The starting design is a nanobody that lies across the helices and strands of a bacterial DUF503 domain-containing protein. Every structure and outcome we will follow is a model's prediction, with no experiment behind it.

The target: MKCCLGLLTVELHFGESRSLKDRRRIMNSVKERIRQRFNVSVAEADFGDVWQRGGLIISGAAVTPAAVEQCFRSLLSFLEEDPRILVISPQIRYYE

The starting nanobody: QVQLQESGGGLVQAGDSLRLSCAASGRTYNRGATGWFRQAPGKEREFVAGIKWNGGNQHYADFVKGRFTISRDNVKNTVYLQMNSLKPEDTAVYYCAADYEDTDNNYFFLKMYWGQGTQVTVSS

The predicted pose of the binder on its target:
Amino acid sequence: MKCCLGLLTVELHFGESRSLKDRRRIMNSVKERIRQRFNVSVAEADFGDVWQRGGLIISGAAVTPAAVEQCFRSLLSFLEEDPRILVISPQIRYYE
Amino acid sequence: QVQLQESGGGLVQAGDSLRLSCAASGRTYNRGATGWFRQAPGKEREFVAGIKWNGGNQHYADFVKGRFTISRDNVKNTVYLQMNSLKPEDTAVYYCAADYEDTDNNYFFLKMYWGQGTQVTVSS
């Protein structure tokens, strides 16, 4: 069976005027919006209490690497258009 | 291939200003975000400021508190960090980083490219 698994990891930064409560609400909104638009699995990375930053771990499966790429390009564009967050250090790995 | 070169660091007194520059060679800053990070001895690298590819949305770490301003000069392909009201706790190596699409190979990749860093030292 031919298949490809993609792993996308991103770090998110919130604006300096955001409270911790607002940052939690934004992260939950971002996860829900990803799940509604993309056929992917999404989880938060745990940074503990040391830093005020968020992280997302996203996986997608498709028949080809090109299909995974198209999904992740669209997902990154979707995240980058959100003014509430800055996407930094996005990384993609492919597994065949 | 992208190379990032920081400049403008130095030794200054508390309350002084510095302007850091990050010049890109090989490609223009058309896509992704460009940011500044810093690392003090014994600490993890931390985000300072970032600017989206369109130049319209700037993001700052909470500790900046209006003291720093990030900006972009598209003609020079350079991103700046204006650092005002510097404090001793701002002492660190400052790194420029940018996200670029890979120009090679069969797969789409985003890569984070890093500069070599520039030392900023703020004495009391």
């Amino acid at each position: 069976m031919k298949c490809c698994l993609g792993l996308l990891t991103v770090e998110l930064h919130f604006g300096e005027s955001r409270s911790l409560k607002d940052r939690r609400r934004i992260m939950n909104s971002v996860k829900e919006r990803i799940r509604q638009r993309f056929n992917v699995s999404v989880a938060e990375a745990d940074f503990g209490d040391v830093w005020q930053r968020g992280g997302l771990i996203i996986s997608g499966a498709a028949v080809t690497p090109a299909a995974v790429e198209q999904c992740f390009r669209s997902l990154l564009s979707f995240l980058e258009e959100d003014p509430r967050i800055l996407v930094i250090s996005p990384q993609i790995r492919y597994y065949e | 291939q992208v190379q990032l070169q920081e400049s403008g660091g130095g030794l200054v007194q508390a309350g002084d200003s510095l302007r850091l520059s990050c010049a890109a060679s090989g490609r223009t800053y058309n896509r992704g975000a460009t940011g500044w990070f810093r690392q003090a001895p014994g600490k993890e690298r931390e985000f300072v400021a970032g600017i989206k590819w369109n130049g319209g949305n700037q993001h700052y770490a909470d500790f900046v508190k209006g003291r720093f301003t990030i900006s972009r000069d598209n003609v020079k392909n350079t991103v700046y960090l204006q650092m005002n009201s510097l404090k001793p706790e701002d002492t660190a190596v400052y790194y420029c980083a940018a996200d670029y699409e890979d120009t090679d190979n069969n797969y789409f990749f985003l890569k984070m490219y890093w500069g070599q860093g520039t030392q900023v030292t703020v004495s009391s």

Numbering runs sequentially along each chain, without an antibody scheme, and mutations are always in the binder. In CDR2, K52 hydrogen-bonds to the target backbone at E80, D82 and I85, while H59 rests on target I85 and L86. Framework F37 and F47 cover target I88. In CDR3, E101 pairs with target R73, and F108 lies against target E69, R73, L76 and I92.

## Step 1: position 99

D99→I is computed to be favorable and becomes the current lead. The aspartate sits against target P90; isoleucine keeps that contact and reaches target I88 too. This nonpolar patch probably prefers a hydrocarbon to a charge that must shed water. Binder Y60 and D62 also gain backbone hydrogen bonds to target Q52.

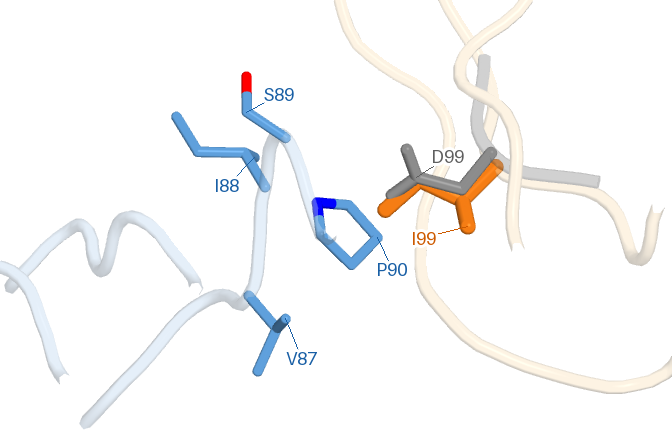
D99→I, with the old side chain gray, the new one orange, and target V87, I88, S89 and P90 blue. In every panel, a dashed line is a polar contact in that particular model; the description keeps to bonds found in a majority of the models.

## Step 2: position 107

Y107→R is predicted to be harmless, without displacing the current lead. Arginine keeps tyrosine's contacts with target P65 and Y94 and forms salt bridges with target E69 and E96. Tyrosine already hydrogen-bonds to the latter, so the trade may be even.

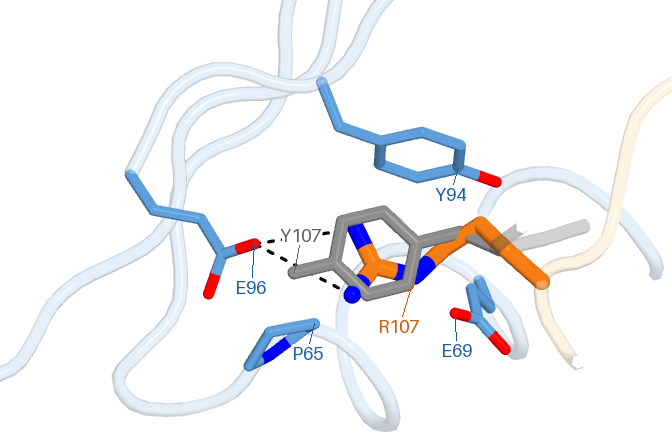
Y107→R beside target P65, E69, Y94 and E96.

## Step 3: positions 32, 57 and 110

G32→L/N57→L/L110→F comes out level in silico and is set aside. L32 exchanges a backbone hydrogen bond to target E80 for packing, and L57 still meets target P83. F110 keeps target L76 but loses P90.

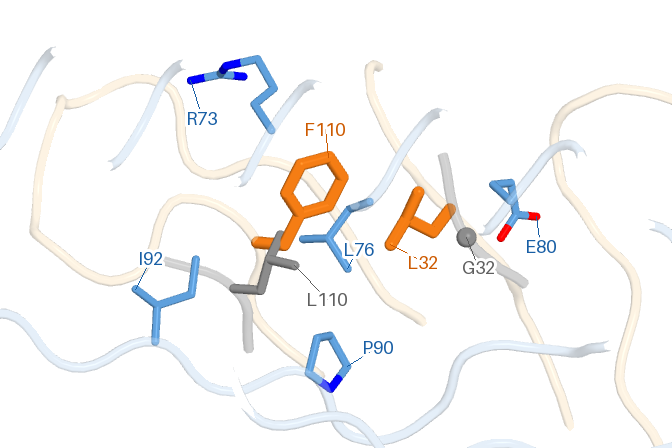
L110→F and G32→L near target L76, E80 and P90.

## Step 4: position 101

E101→Y underperforms the current lead in silico. Tyrosine leans on target L76 and E80, but the salt bridge to target R73 disappears, and binder Y107 slips off target P65 and Y94. The new packing apparently cannot repay those losses.

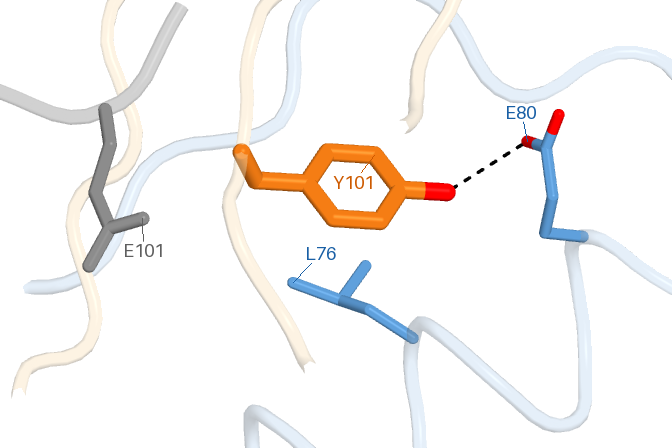
E101→Y near target L76 and E80, with the old binder overlaid on the new pose.

## Step 5: positions 101 and 108

E101→D/F108→L is computed to be unfavorable. Aspartate preserves the bridge to target R73. Leucine, however, touches only target I92, whereas phenylalanine also spans target E69, F72, R73 and L76. Losing the ring is the likelier cause, though neither mutation is tested alone.

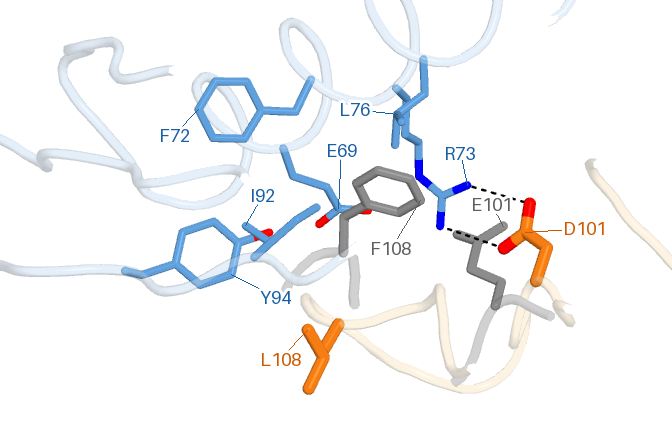
F108→L and E101→D with target E69, F72, R73, L76 and I92.

## Step 6: positions 32 and 109

G32→A/F109→Q is predicted to be helpful, and both mutations join the current lead. F109 only grazes target I92, while glutamine lies against it and hydrogen-bonds to its backbone. A32 gives up glycine's bond to target E80. An amide satisfying exposed backbone is a plausible benefit, but we cannot divide the credit.

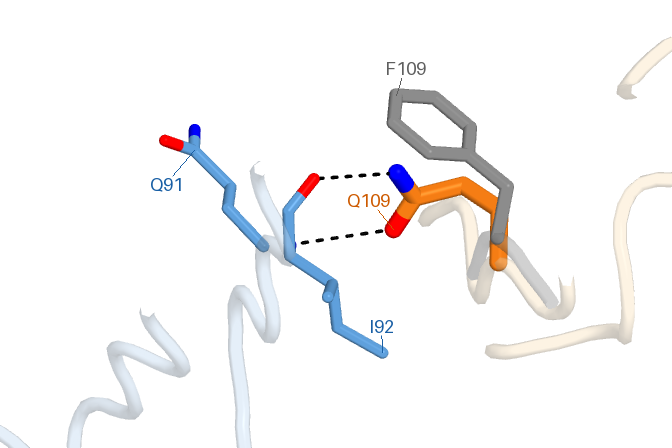
F109→Q beside target Q91 and I92.

## Step 7: position 101

E101→Y, now on the updated lead, is predicted to be very harmful. The glutamate that pairs with target R73 is gone, and the nanobody can no longer be placed reliably. Together with step 4, this suggests that the charge pair matters.

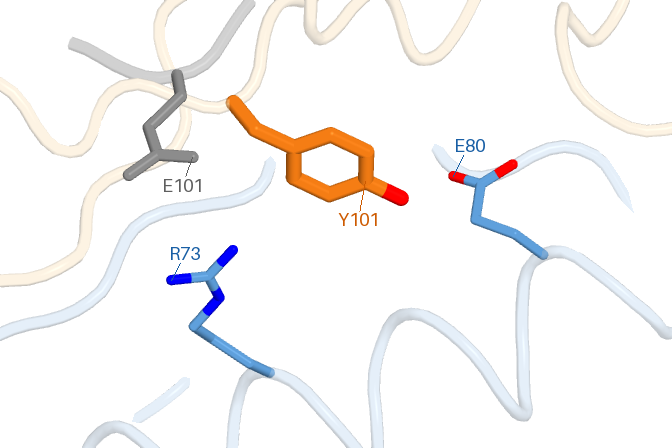
E101→Y with target R73 and E80.

## Step 8: positions 57, 107 and 110

N57→A/Y107→R/L110→A outperforms the current lead in silico and replaces it. A57 stays on target P83, R107 turns a hydrogen bond with target E96 into a salt bridge, and A110 keeps target P90 while releasing L76. Target E80 gains a salt bridge from binder K52 and a backbone hydrogen bond from binder W53. Since arginine alone is neutral in step 2, the benefit may depend on the smaller side chains or on the combination.

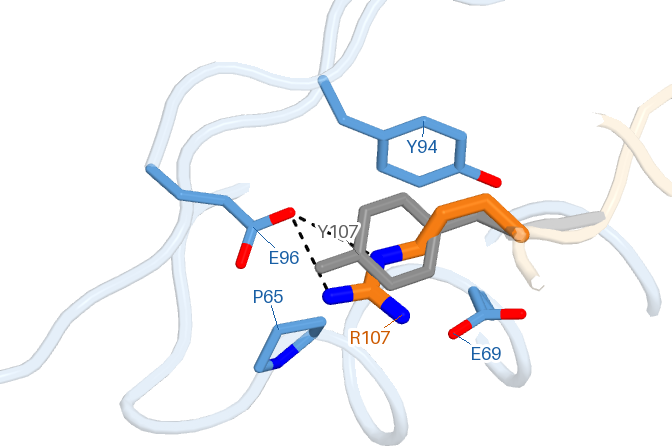
Y107→R among target P65, E69, Y94 and E96.

## Step 9: positions 99 and 107

I99→L/R107→E is computed to be strongly unfavorable. Leucine loses target I88. Glutamate retains only target Y94, forfeiting the bridge to E96, and binder K52 loses its bridge to target E80. Repulsion from target E69 and E96 seems likely, although leucine may contribute to the decline.

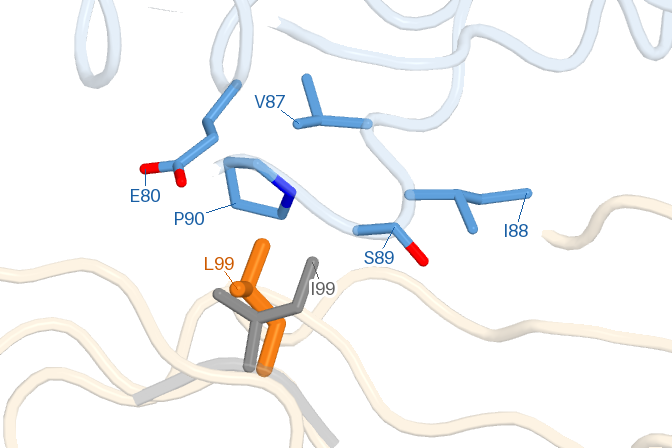
I99→L beside target V87, I88, S89 and P90.

## Step 10: positions 54 and 112

N54→V/M112→Q is computed to be neutral, so the current lead stands. Valine settles against target E80 and E81, which asparagine only brushes. Glutamine hydrogen-bonds to target S89 but surrenders methionine's contact with target I88, perhaps an even exchange.

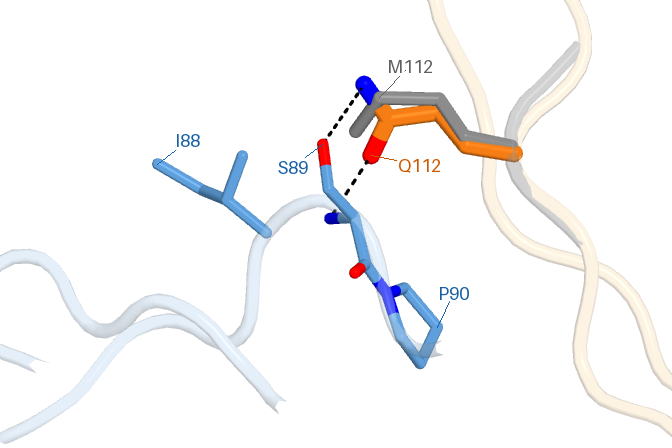
M112→Q next to target I88, S89 and P90.

## Step 11: positions 54 and 55

N54→V/G55→N makes little difference in silico and is not kept. V54 again meets target E80 and E81, and N55 adds a bond to the latter's backbone that glycine lacks. Binder K52 and W53 lose their salt bridge and hydrogen bond to target E80, possibly cancelling the gains.

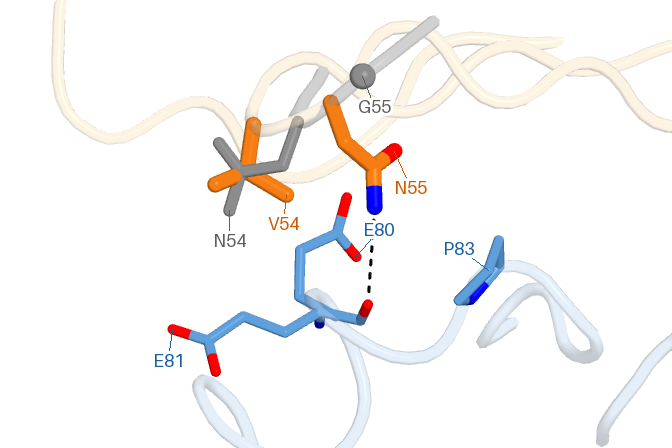
N54→V and G55→N near target E80, E81 and P83.

## Step 12: position 54

N54→V alone is predicted to be harmless, leaving the current lead unchanged. It adds packing and a backbone hydrogen bond at target E80. The contacts do not explain why this brings no benefit.

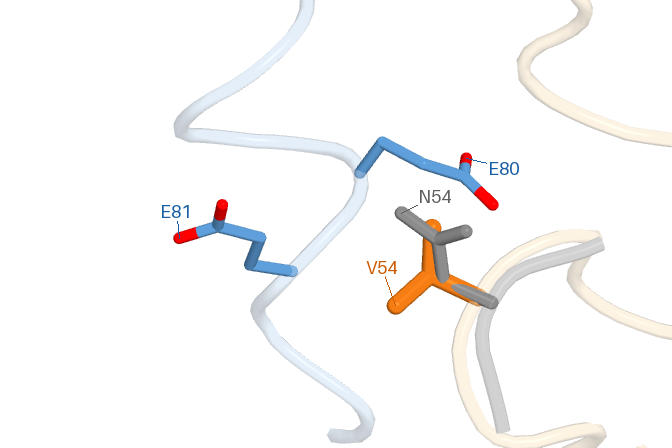
N54→V beside target E80 and E81.

## Step 13: positions 52, 107 and 108

K52→D/R107→K/F108→Y underperforms severely in silico. No dependable placement emerges, so we reason from the old contacts. Aspartate cannot donate lysine's hydrogen bonds to the target backbone and would face the like charge of target E80. That makes it a suspect, without clearing the other mutations.

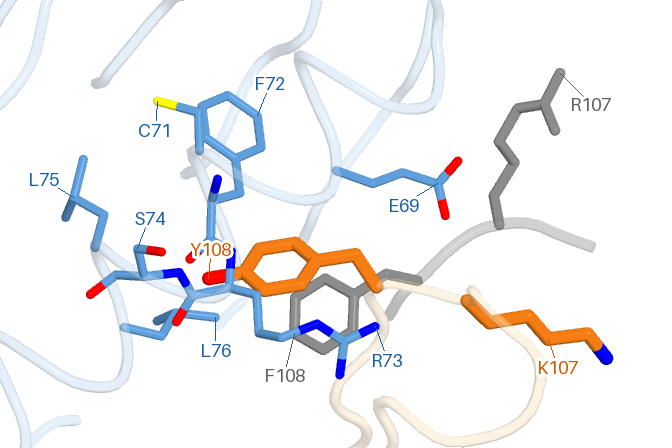
F108→Y and R107→K overlaid on the earlier pose, near target E69, F72, R73 and L76.

## Step 14: positions 52, 54 and 108

K52→L/N54→S/F108→R is predicted to be very harmful. The complex is too uncertain to show new contacts. Leucine lacks lysine's charged tip, and arginine would bring positive charge toward target R73, where the ring normally rests. Either could be responsible, and serine's part is unknown.

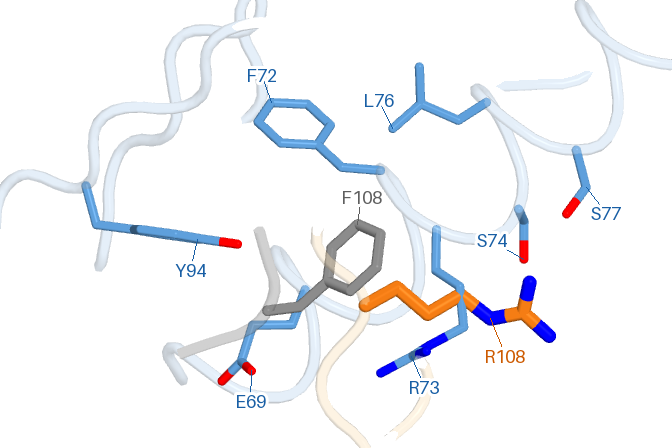
F108→R overlaid on the earlier pose, near target E69, F72, R73 and L76.

## Step 15: positions 54 and 99

N54→V/I99→V roughly matches the current lead in silico and is not adopted. V54 behaves as in step 12, while V99 holds target P90 but lets go of V87 and I88. This hints that step 1 owes more to removing aspartate than to isoleucine's reach.

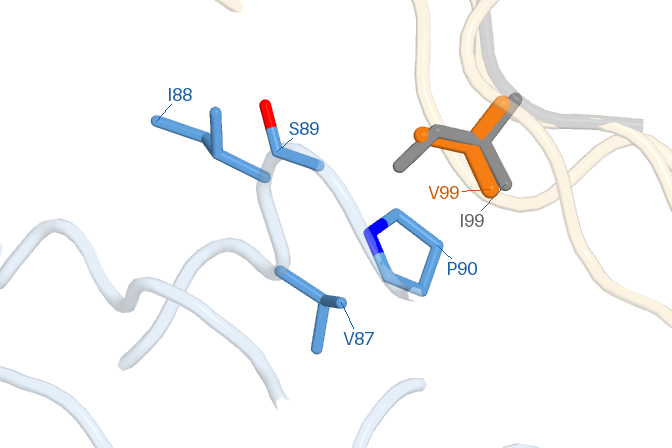
I99→V with target V87, I88, S89 and P90.

## Step 16: positions 33 and 59

A33→R/H59→E is computed to be highly unfavorable. No trustworthy arrangement remains. In the current lead, H59 bonds to the target backbone at H13, G15 and P83, a network that glutamate probably cannot reproduce. Arginine might also crowd target L86, which alanine scarcely meets.

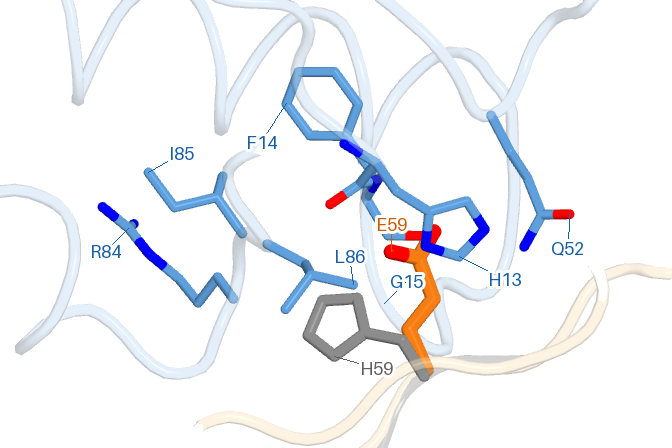
H59→E overlaid on the earlier pose, near target H13, G15, I85 and L86.

## Step 17: positions 99, 107 and 108

I99→L/R107→L/F108→T underperforms by a wide margin in silico. Its position on the target is unresolved. L107 cannot form the salt bridge to target E96, and threonine is probably too small to span target L76 and I92, but the individual effects remain entangled.

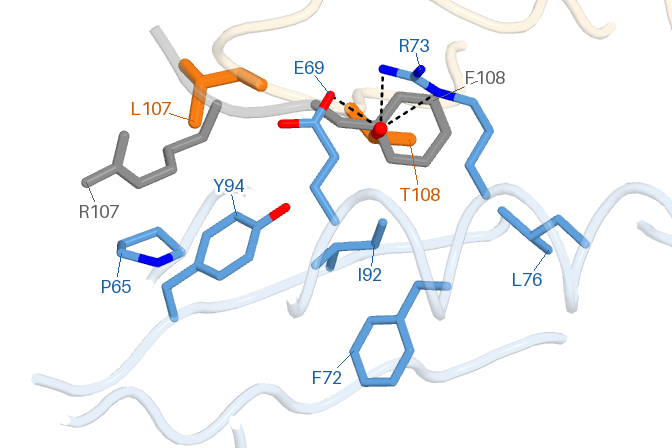
F108→T and R107→L with target P65, E69, R73, L76, I92 and Y94.

## What the target asks for

The best design is the one from step 8, carrying G32→A/N57→A/D99→I/Y107→R/F109→Q/L110→A. It far outperforms the start in silico, with moderate confidence in its predicted interface.

Its sequence: QVQLQESGGGLVQAGDSLRLSCAASGRTYNRAATGWFRQAPGKEREFVAGIKWNGGAQHYADFVKGRFTISRDNVKNTVYLQMNSLKPEDTAVYYCAAIYEDTDNNRFQAKMYWGQGTQVTVSS

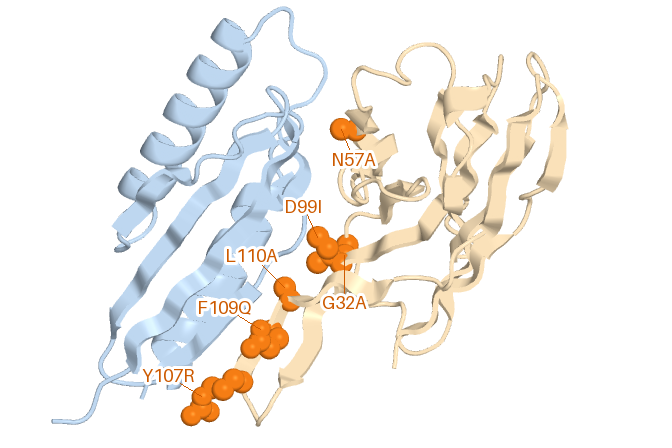
The final complex, with the target pale blue, the binder pale orange, and side chains that differ from the start as orange spheres.

The predictions favor a binder that grips the target backbone through K52 and H59, pairs E101 with target R73, and lays the F108 ring across target E69, R73, L76 and I92. Of these positions, only 101 is mutated alone; the case for the others rests on contacts and combined mutations.

Around that core, they favor isoleucine or valine at binder position 99 against target P90, and arginine or tyrosine at 107 near target E96. In combination, they also favor glutamine at 109 and small alanines at 32, 57 and 110. Extra contacts from binder positions 54 and 55 earn no predicted gain.

They argue against an acid at binder position 99, tyrosine at 101 and, more tentatively, acids at 52, 59 or 107, bulk at 33, and replacing K52 or F108.